# Substitutions in a nanobody against Streptomyces SsgA

The target is the sporulation and cell division protein SsgA from Streptomyces: MPQHPVAPLPAPRVLTRPMAMELLTPDVAVRIDTTVGYDSRDPHALSIAFHLLGEDTVVWRVDREMILTGSLQPAGDGEVRLRPAPDGGLLLRLGRAGQRAVVRCEQEALGRFVRDTFVLVPQGTEERHIDWGPLLASLRR

The starting nanobody, numbered sequentially along its chain, is: QVQLVESGGALVQPGGSLRLSCAASGFTFSSYDMRWYRQAPGKEREWVAGMLPGGFFSSYEDSVKGRFTISRDDARNTVYLQMNSLKPEDTAVYYCNVNIRREYWGQGTQVTVSS

In silico complex, binder last:
């Protein structure tokens, strides 16, 4: 897919924010620390890093618009599903068959982070931040 | 006491327009997502549209995109649904909804689209 003249990519922008969430088990809700991140080079997605006991970190990539939609009504399928919690929070169901987790977070906190990502990369401008160079280079080899 | 009261439902011809209102009270309206649902006879209630606080973001069920517009007036504690290009398939009771530790519903307003 040839590209005509390529404008210079905007400088990368990165946001990170610590955020506490709750891992829901059948018996209890367990507080879990996370880092929510956004990198304009991957403009459609947030990263959610779950900091587990013993130095383990599990990172999930979640579409930033799906988070907003999931605040209003159930959204997603497969590995990532979001929906409003009965108590007014946001529920994230993560994983595939054999290993699934349900995490609750404060909708306002995550929603505010998502809003901040739209300040950096406004909705509808995401393609300006995507570097097609690696794909084009791989095609030449 | 959370209360939601829908109004504006009517009988309209296909292609017509209608604006629904939902007056809310008993909570800090500006702090919550507001949603519209509908239920056609013999069908389950389905989500139609929703809007985040402050009107920052709205989303629509695929079948109504481009025809329906949700809006809110935080000064009047009211959420609206502007419905254009109405189709017989839009015939339903329309409900306003908010979740404040549990779901709250209005009593609904009937929209009938018939030639």
């Amino acid at each position: 897919m040839p590209q005509h003249p390529v404008a210079p990519l905007p400088a990368p922008r990165v946001l990170t924010r610590p955020m506490a969430m709750e891992l829901l088990t059948p018996d209890v809700a367990v507080r879990i620390d996370t880092t929510v991140g956004y990198d304009s080079r991957d403009p459609h997605a947030l990263s959610i890093a779950f900091h587990l006991l013993g130095e383990d970190t599990v990172v999930w990539r979640v579409d930033r618009e799906m988070i907003l939609t999931g605040s209003l009504q159930p959204a997603g399928d497969g590995e990532v599903r979001l929906r409003p919690a009965p108590d007014g929070g946001l529920l994230l169901r993560l994983g595939r068959a054999g290993q699934r987790a349900v995490v609750r977070c404060e909708q306002e906190a995550l929603g505010r982070f998502v809003r901040d990502t739209f300040v950096l990369v406004p909705q509808g401008t995401e393609e300006r931040h995507i570097d097609w160079g690696p794909l084009l280079a791989s095609l030449r080899r | 006491q959370v209360q939601l009261v829908e109004s504006g439902g009517a009988l309209v011809q296909p292609g017509g327009s209608l604006r629904l209102s939902c007056a809310a009270s008993g909570f800090t309206f500006s702090s919550y997502d507001m949603r519209w649902y509908r239920q056609a006879p013999g069908k389950e209630r389905e989500w139609v549209a929703g809007m985040l606080p402050g009107g920052f973001f709205s989303s629509y069920e695929d079948s109504v995109k481009g025809r329906f517009t949700i809006s809110r007036d935080d000064a009047r504690n009211t959420v609206y649904l502007q419905m254009n290009s109405l189709k017989p398939e839009d015939t339903a009771v329309y409900y306003c909804n908010v979740n404040i530790r549990r779901e709250y519903w209005g009593q609904g307003t009937q929209v009938t689209v018939s030639s």

All structures and binding changes here are computational predictions, not measurements.

## Leucine 52 to phenylalanine

Binder Leu52, in CDR2, packs against Leu68 and Leu72 on a target helix. What happens when it becomes phenylalanine?

The variant is expected to be a weaker binder than its parent, the starting design, and has no reliable pose. Both side chains are hydrophobic, so the rigid ring probably fits the space less well than branched leucine.

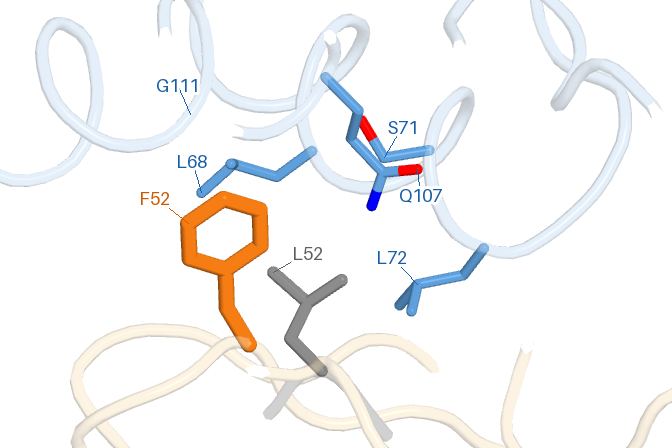
Leucine 52 to phenylalanine near target Leu68, Leu72 and Gln107, with the old side chain gray, the new one orange and target residues blue. Dashes in these pictures mark polar contacts in a single prediction; the text counts only contacts that most of the models share.

## Serine 59 to arginine

Ser59, also in CDR2, grazes target Thr69 and Leu72. How does arginine fare in its place?

It is predicted to diminish binding, and the starting design remains the parent. The model cannot place this variant with confidence, but a long, charged side chain may be hard to accommodate beside the helix.

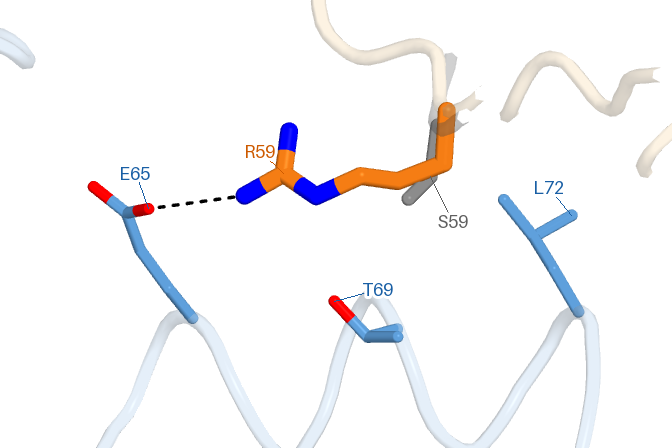
Serine 59 to arginine, with target Glu65, Thr69 and Leu72.

## Glycine 50 to alanine

Gly50 in CDR2 makes only slight contact with target Leu72. What does adding a methyl group do?

The substitution is predicted to be strongly deleterious and is dropped. No dependable pose emerges. Glycine may leave room for Leu72 to approach the binder's backbone, a space that even a methyl would crowd.

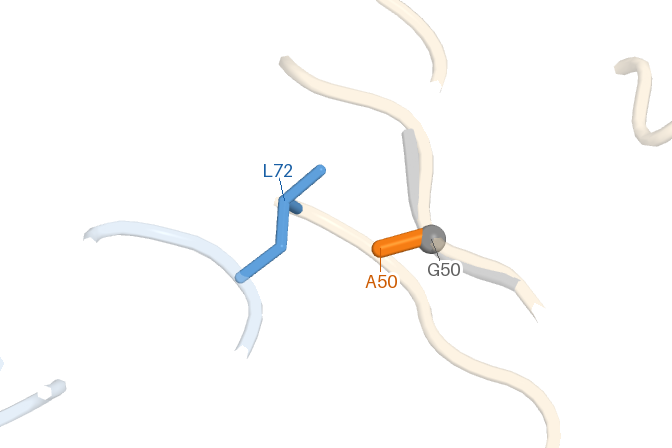
Glycine 50 to alanine, laid onto the parent's pose beside target Leu72.

## Leucine 52 to phenylalanine and serine 59 to asparagine

Binder Leu52 rests on target Leu68 and Leu72, while Ser59 brushes Thr69 and Leu72. What follows from changing both?

A much weaker binder is expected, with no settled pose, and neither change is kept. Phe52 alone carries a smaller predicted penalty, which suggests that Asn59 adds to the cost, perhaps through its extra bulk.

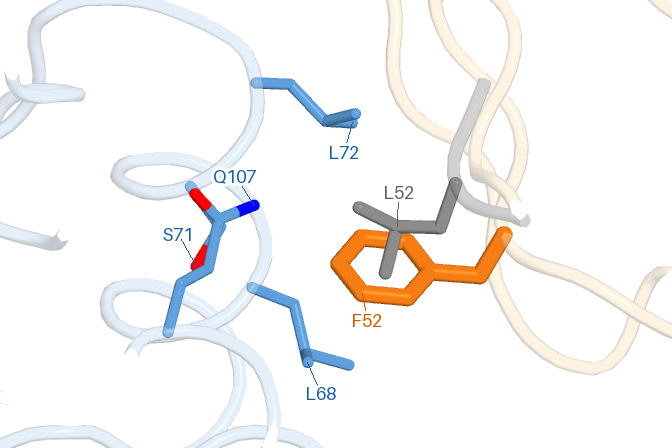
Leucine 52 to phenylalanine in the double variant, with target Leu68, Ser71, Leu72 and Gln107.

## Aspartate 33 to serine and phenylalanine 56 to glycine

Asp33 in CDR1 packs against target Leu72 and hydrogen-bonds to Gln107. Phe56 in CDR2 lies against target Leu68, Arg115 and Phe118. How does this pair of smaller residues compare?

The variant underperforms in silico and is set aside, its placement uncertain. Glycine removes an aromatic surface and serine shortens a polar side chain; either could account for the result.

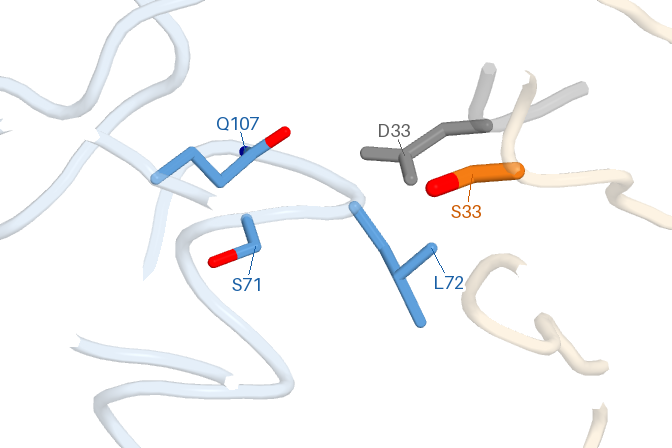
Aspartate 33 to serine, with target Ser71, Leu72 and Gln107.

## Serine 59 to histidine

The binder's small Ser59 lightly touches target Thr69 and Leu72. What is the effect of a histidine ring here?

Binding is predicted to diminish sharply, so serine stays. There is no trustworthy pose to inspect. Crowding would fit all three larger replacements, with a rigid ring perhaps less able than arginine to bend away.

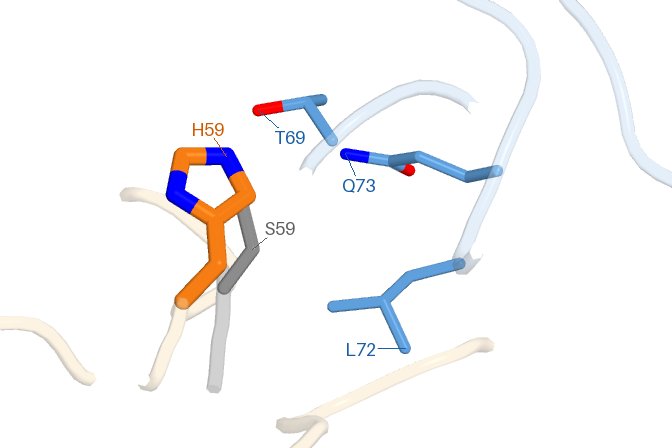
Serine 59 to histidine, with target Thr69, Leu72 and Gln73.

## Asparagine 99 to serine

Asn99 in CDR3 hydrogen-bonds to the backbone of Pro86, in a target loop. How does serine compare?

This variant is expected to be a weaker binder, and the parent stands. Its pose is unresolved, but serine may simply be too short to reach this part of the target.

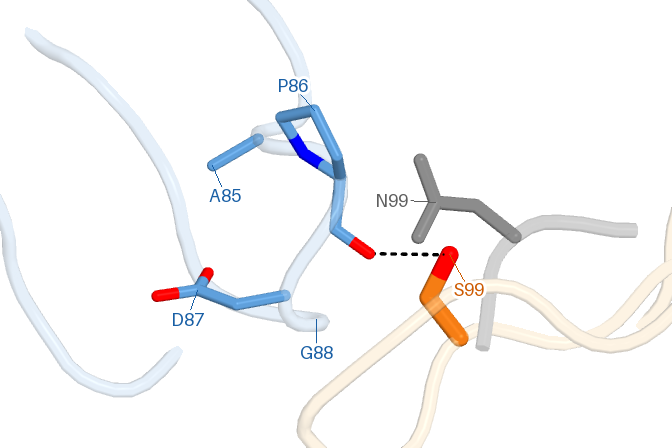
Asparagine 99 to serine, with target Ala85, Pro86, Asp87 and Gly88.

## Arginine 35 to glycine and leucine 52 to serine

Arg35 in CDR1 hydrogen-bonds to the backbone of target Ser71 and Leu72 and packs against Leu72. Binder Leu52 contacts Leu68 and Leu72. What happens with glycine and serine in their places?

The pair is predicted to be highly deleterious and is discarded. No reliable complex is modelled. Losing both backbone hydrogen bonds and hydrophobic packing around Leu72 is a plausible cause, though the two contributions cannot be separated.

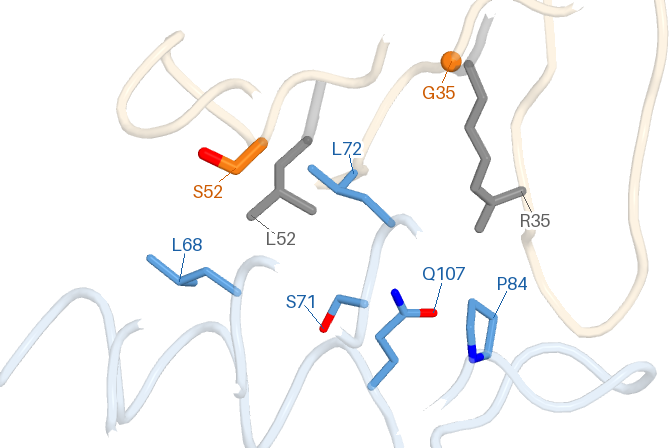
Leucine 52 to serine and arginine 35 to glycine, with target Leu68, Ser71, Leu72 and Pro84.

## Arginine 102 to tryptophan

Arg102 in CDR3 only skims target Pro86. What does tryptophan do at this position?

It underperforms in silico, so arginine is retained. Aromatic rings can stack on proline, but no confident pose supports that here, and the parent's faint contact does not explain the loss.

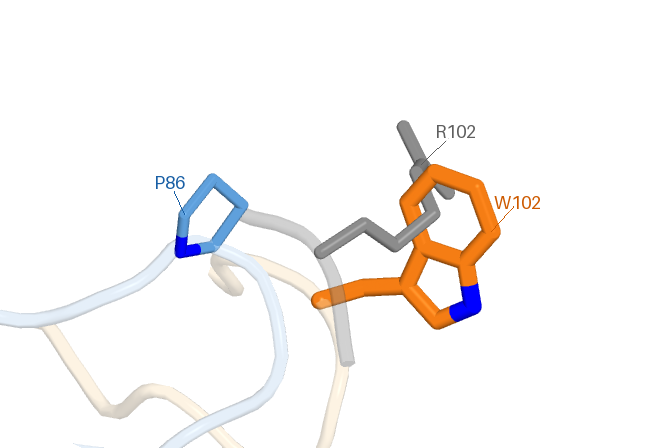
Arginine 102 to tryptophan, with target Pro86.

## Arginine 101 to glutamine

Arg101 in CDR3 makes glancing contact with target Pro86 and Asp87. How does uncharged glutamine perform?

The substitution is predicted to diminish binding and is not carried forward. The pose is uncertain, but removing a positive charge near acidic Asp87 may give up some electrostatic attraction.

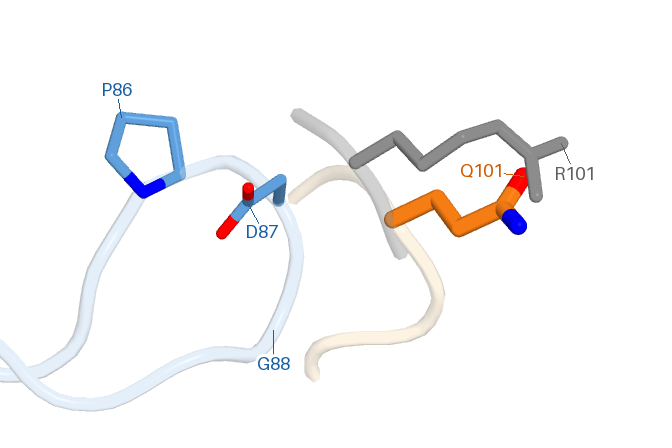
Arginine 101 to glutamine, with target Pro86, Asp87 and Gly88.

## Arginine 35 to tyrosine and glycine 50 to asparagine

Binder Arg35 packs on target Leu72 and hydrogen-bonds to the backbone there and at Ser71, while Gly50 just meets Leu72. What comes of substituting both?

The variant is expected to be a far weaker binder, and the parent is unchanged. No credible pose results. Tyrosine is unlikely to reproduce arginine's hydrogen bonds, but a side chain at position 50 might be enough to cause the loss by itself.

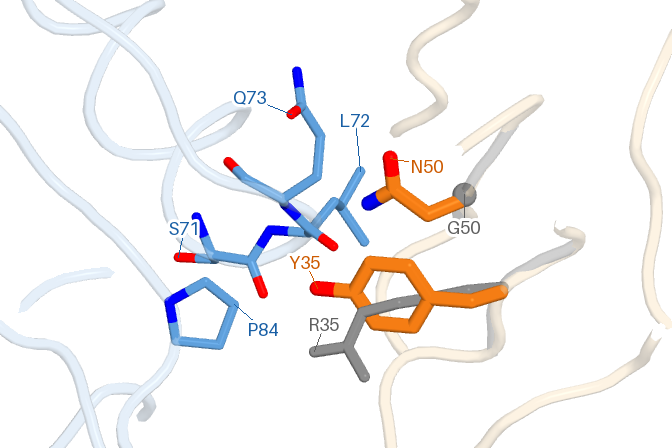
Arginine 35 to tyrosine and glycine 50 to asparagine, laid onto the parent's pose with target Ser71, Leu72, Gln73 and Pro84.

## Arginine 101 to alanine

Binder Arg101 sits at the fringe of target Pro86 and Asp87. What if it is trimmed to alanine?

Alanine is predicted to be deleterious, gives no firm pose and is rejected. Since polar glutamine and small alanine both fall short, the missing charge is a reasonable common explanation.

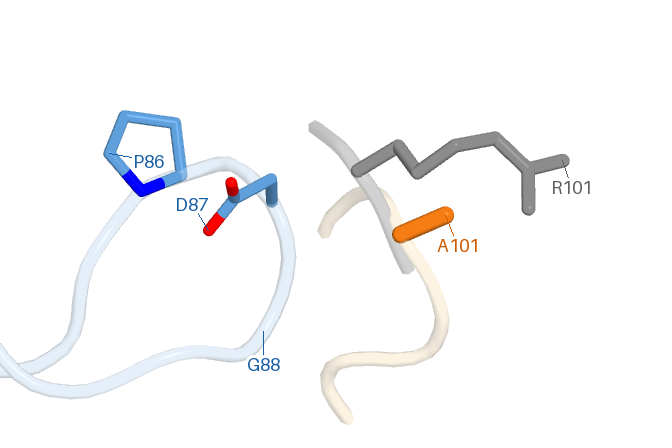
Arginine 101 to alanine, with target Pro86, Asp87 and Gly88.

## Aspartate 33 to asparagine

Binder Asp33 contacts target Leu72 and hydrogen-bonds to Gln107. What is the effect of exchanging its carboxylate for an amide?

The substitution is predicted to boost binding, and this variant becomes the parent. Asn33 still packs against Leu72 but hydrogen-bonds to the backbone of target Ser71 instead of to Gln107. A neutral amide of similar size can donate hydrogen bonds as well as accept them, and is probably easier to bury beside leucine than a charge.

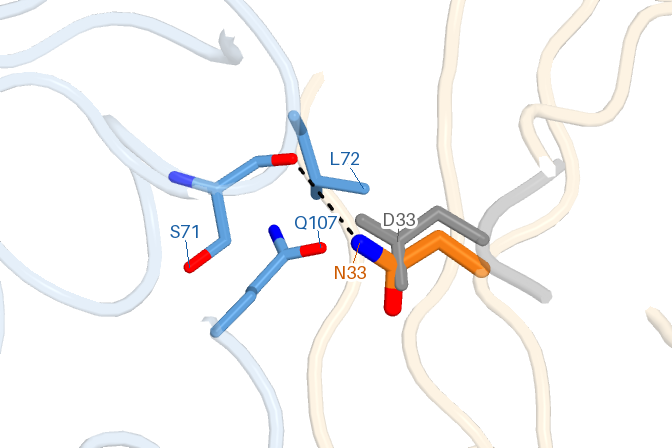
Aspartate 33 to asparagine, with target Ser71, Leu72 and Gln107.

## Phenylalanine 56 to tryptophan

In the Asn33 parent, binder Phe56 packs against the helical target residues Leu68, Arg115 and Phe118. How does a larger aromatic fare?

Tryptophan outperforms phenylalanine in silico and is carried forward alongside Asn33. It touches the same three residues, so the gain probably comes from covering them more fully. An indole suits both the hydrophobic Leu68 and Phe118 and the flat, charged end of Arg115.

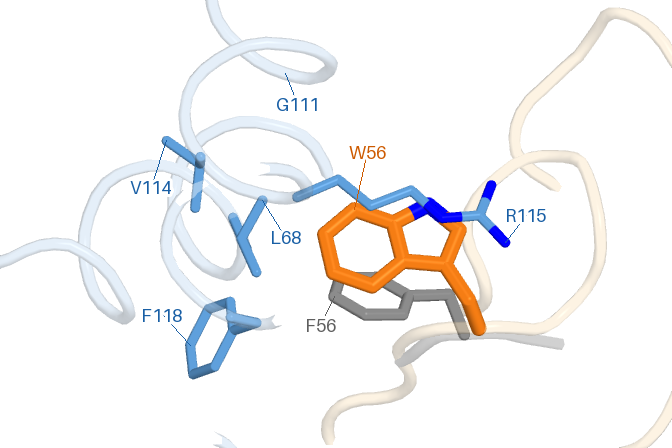
Phenylalanine 56 to tryptophan, with target Leu68, Val114, Arg115 and Phe118.

## Glycine 50 to asparagine

Binder Gly50 still lies at the edge of contact with target Leu72. What does asparagine do as the only change to this parent?

It is predicted to be severely deleterious, so glycine stays. The model finds no convincing pose. As with alanine, lack of space is a likely reason, and this time the loss occurs with Arg35 intact.

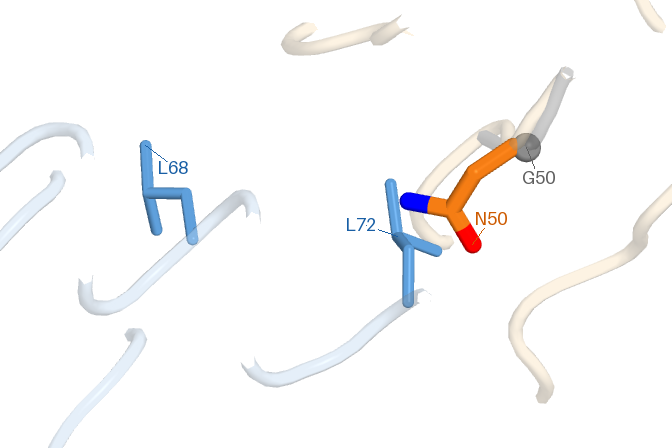
Glycine 50 to asparagine, laid onto the parent's pose with target Leu68 and Leu72.

## Phenylalanine 57 to tryptophan and asparagine 99 to isoleucine

Phe57 in CDR2 packs against target Leu68, Thr69 and Leu72, and Asn99 in CDR3 hydrogen-bonds to the backbone of target Pro86. How do the two substitutions perform together?

The variant is expected to be a stronger binder and becomes the parent. Trp57 keeps Leu68 but trades Thr69 and Leu72 for Glu65, Phe118 and Gln123. Ile99 gives up the hydrogen bond and packs against target Gly88, while binder Arg35 loses its bond to the Ser71 backbone. Added packing may outweigh the lost bonds, but neither substitution can be credited alone.

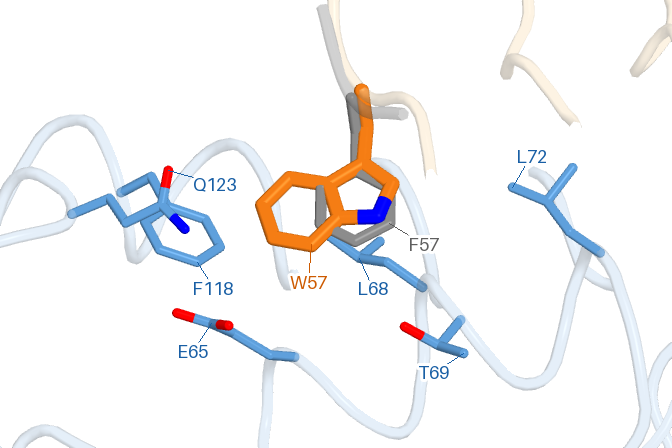
Phenylalanine 57 to tryptophan, with target Glu65, Leu68, Leu72, Phe118 and Gln123.

## Glycine 50 to serine

Binder Gly50 has only its marginal contact with target Leu72. How does a small polar side chain fare here?

Serine underperforms by a wide margin in silico, without a dependable pose, and is not kept. Alanine, asparagine and serine all fare badly, suggesting that the position needs either glycine's lack of a side chain or its backbone freedom.

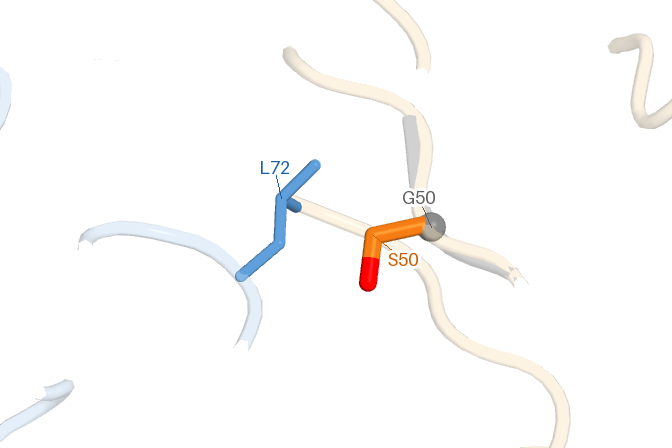
Glycine 50 to serine, laid onto the parent's pose beside target Leu72.

## Proline 53 to alanine

Pro53 in CDR2 has no consistent contact with the target. What happens when it becomes alanine?

The substitution is predicted to be beneficial and is kept. Ala53 makes no lasting contact either, but binder Asn33 switches its hydrogen bond from the backbone of target Ser71 to Gln107. Removing proline's constraint may let CDR2 settle differently, though the contacts do not establish the cause.

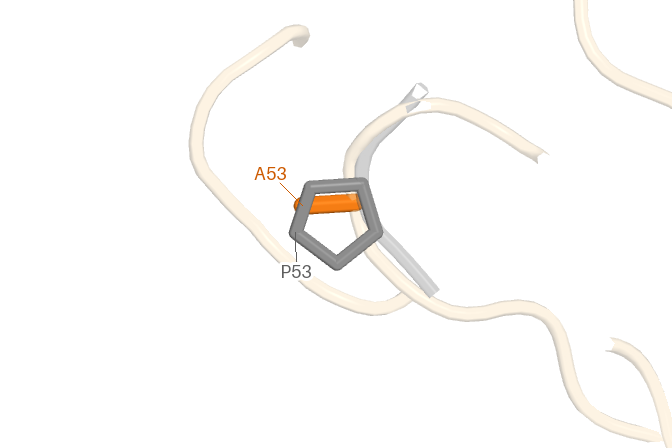
Proline 53 to alanine, with no target residue close enough to be drawn.

## The resulting design

The best design carries Asn33, Ala53, Trp56, Trp57 and Ile99. Its interface is modelled with confidence, and it is expected to be a much stronger binder than the starting nanobody.

Its sequence is: QVQLVESGGALVQPGGSLRLSCAASGFTFSSYNMRWYRQAPGKEREWVAGMLAGGWWSSYEDSVKGRFTISRDDARNTVYLQMNSLKPEDTAVYYCNVIIRREYWGQGTQVTVSS

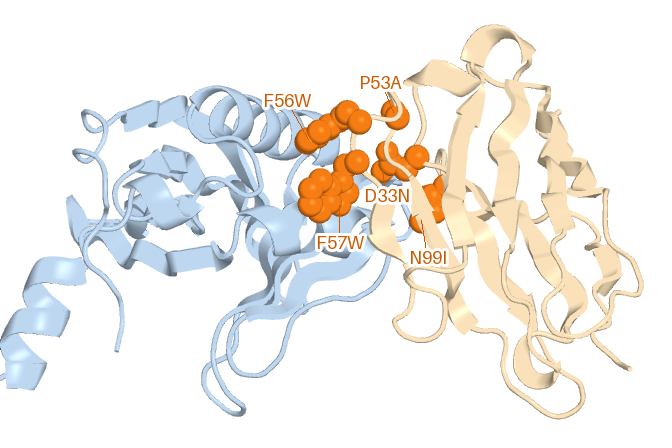
The whole final complex, with the target pale blue, the binder pale orange and side chains that differ from the start as orange spheres.

## What this target wants from a binder

The predictions favor a close fit around target Leu68 and Leu72. On the binder, that means leucine at 52, arginine at 35 to hydrogen-bond to the Leu72 backbone, and a neutral amide at 33 that can reach target Gln107. Arg35 is changed only in pairs, so its individual importance is inferred. Framework Trp47 packs against target Gln73 but is untested.

Large aromatics are favored at binder positions 56 and 57, covering target Leu68 and Phe118 and extending to Arg115, Glu65 and Gln123. Isoleucine at 99 packs against target Gly88, although it and Trp57 are supported only as a pair. Alanine is preferred to proline at 53, apparently for an indirect reason.

The changes to avoid, by these predictions, are any side chain at 50, larger residues at 59, phenylalanine at 52, serine at 99, and replacing Arg101 or Arg102 near the target's Pro86 loop. A light contact in the model does not mean that a position has room to spare.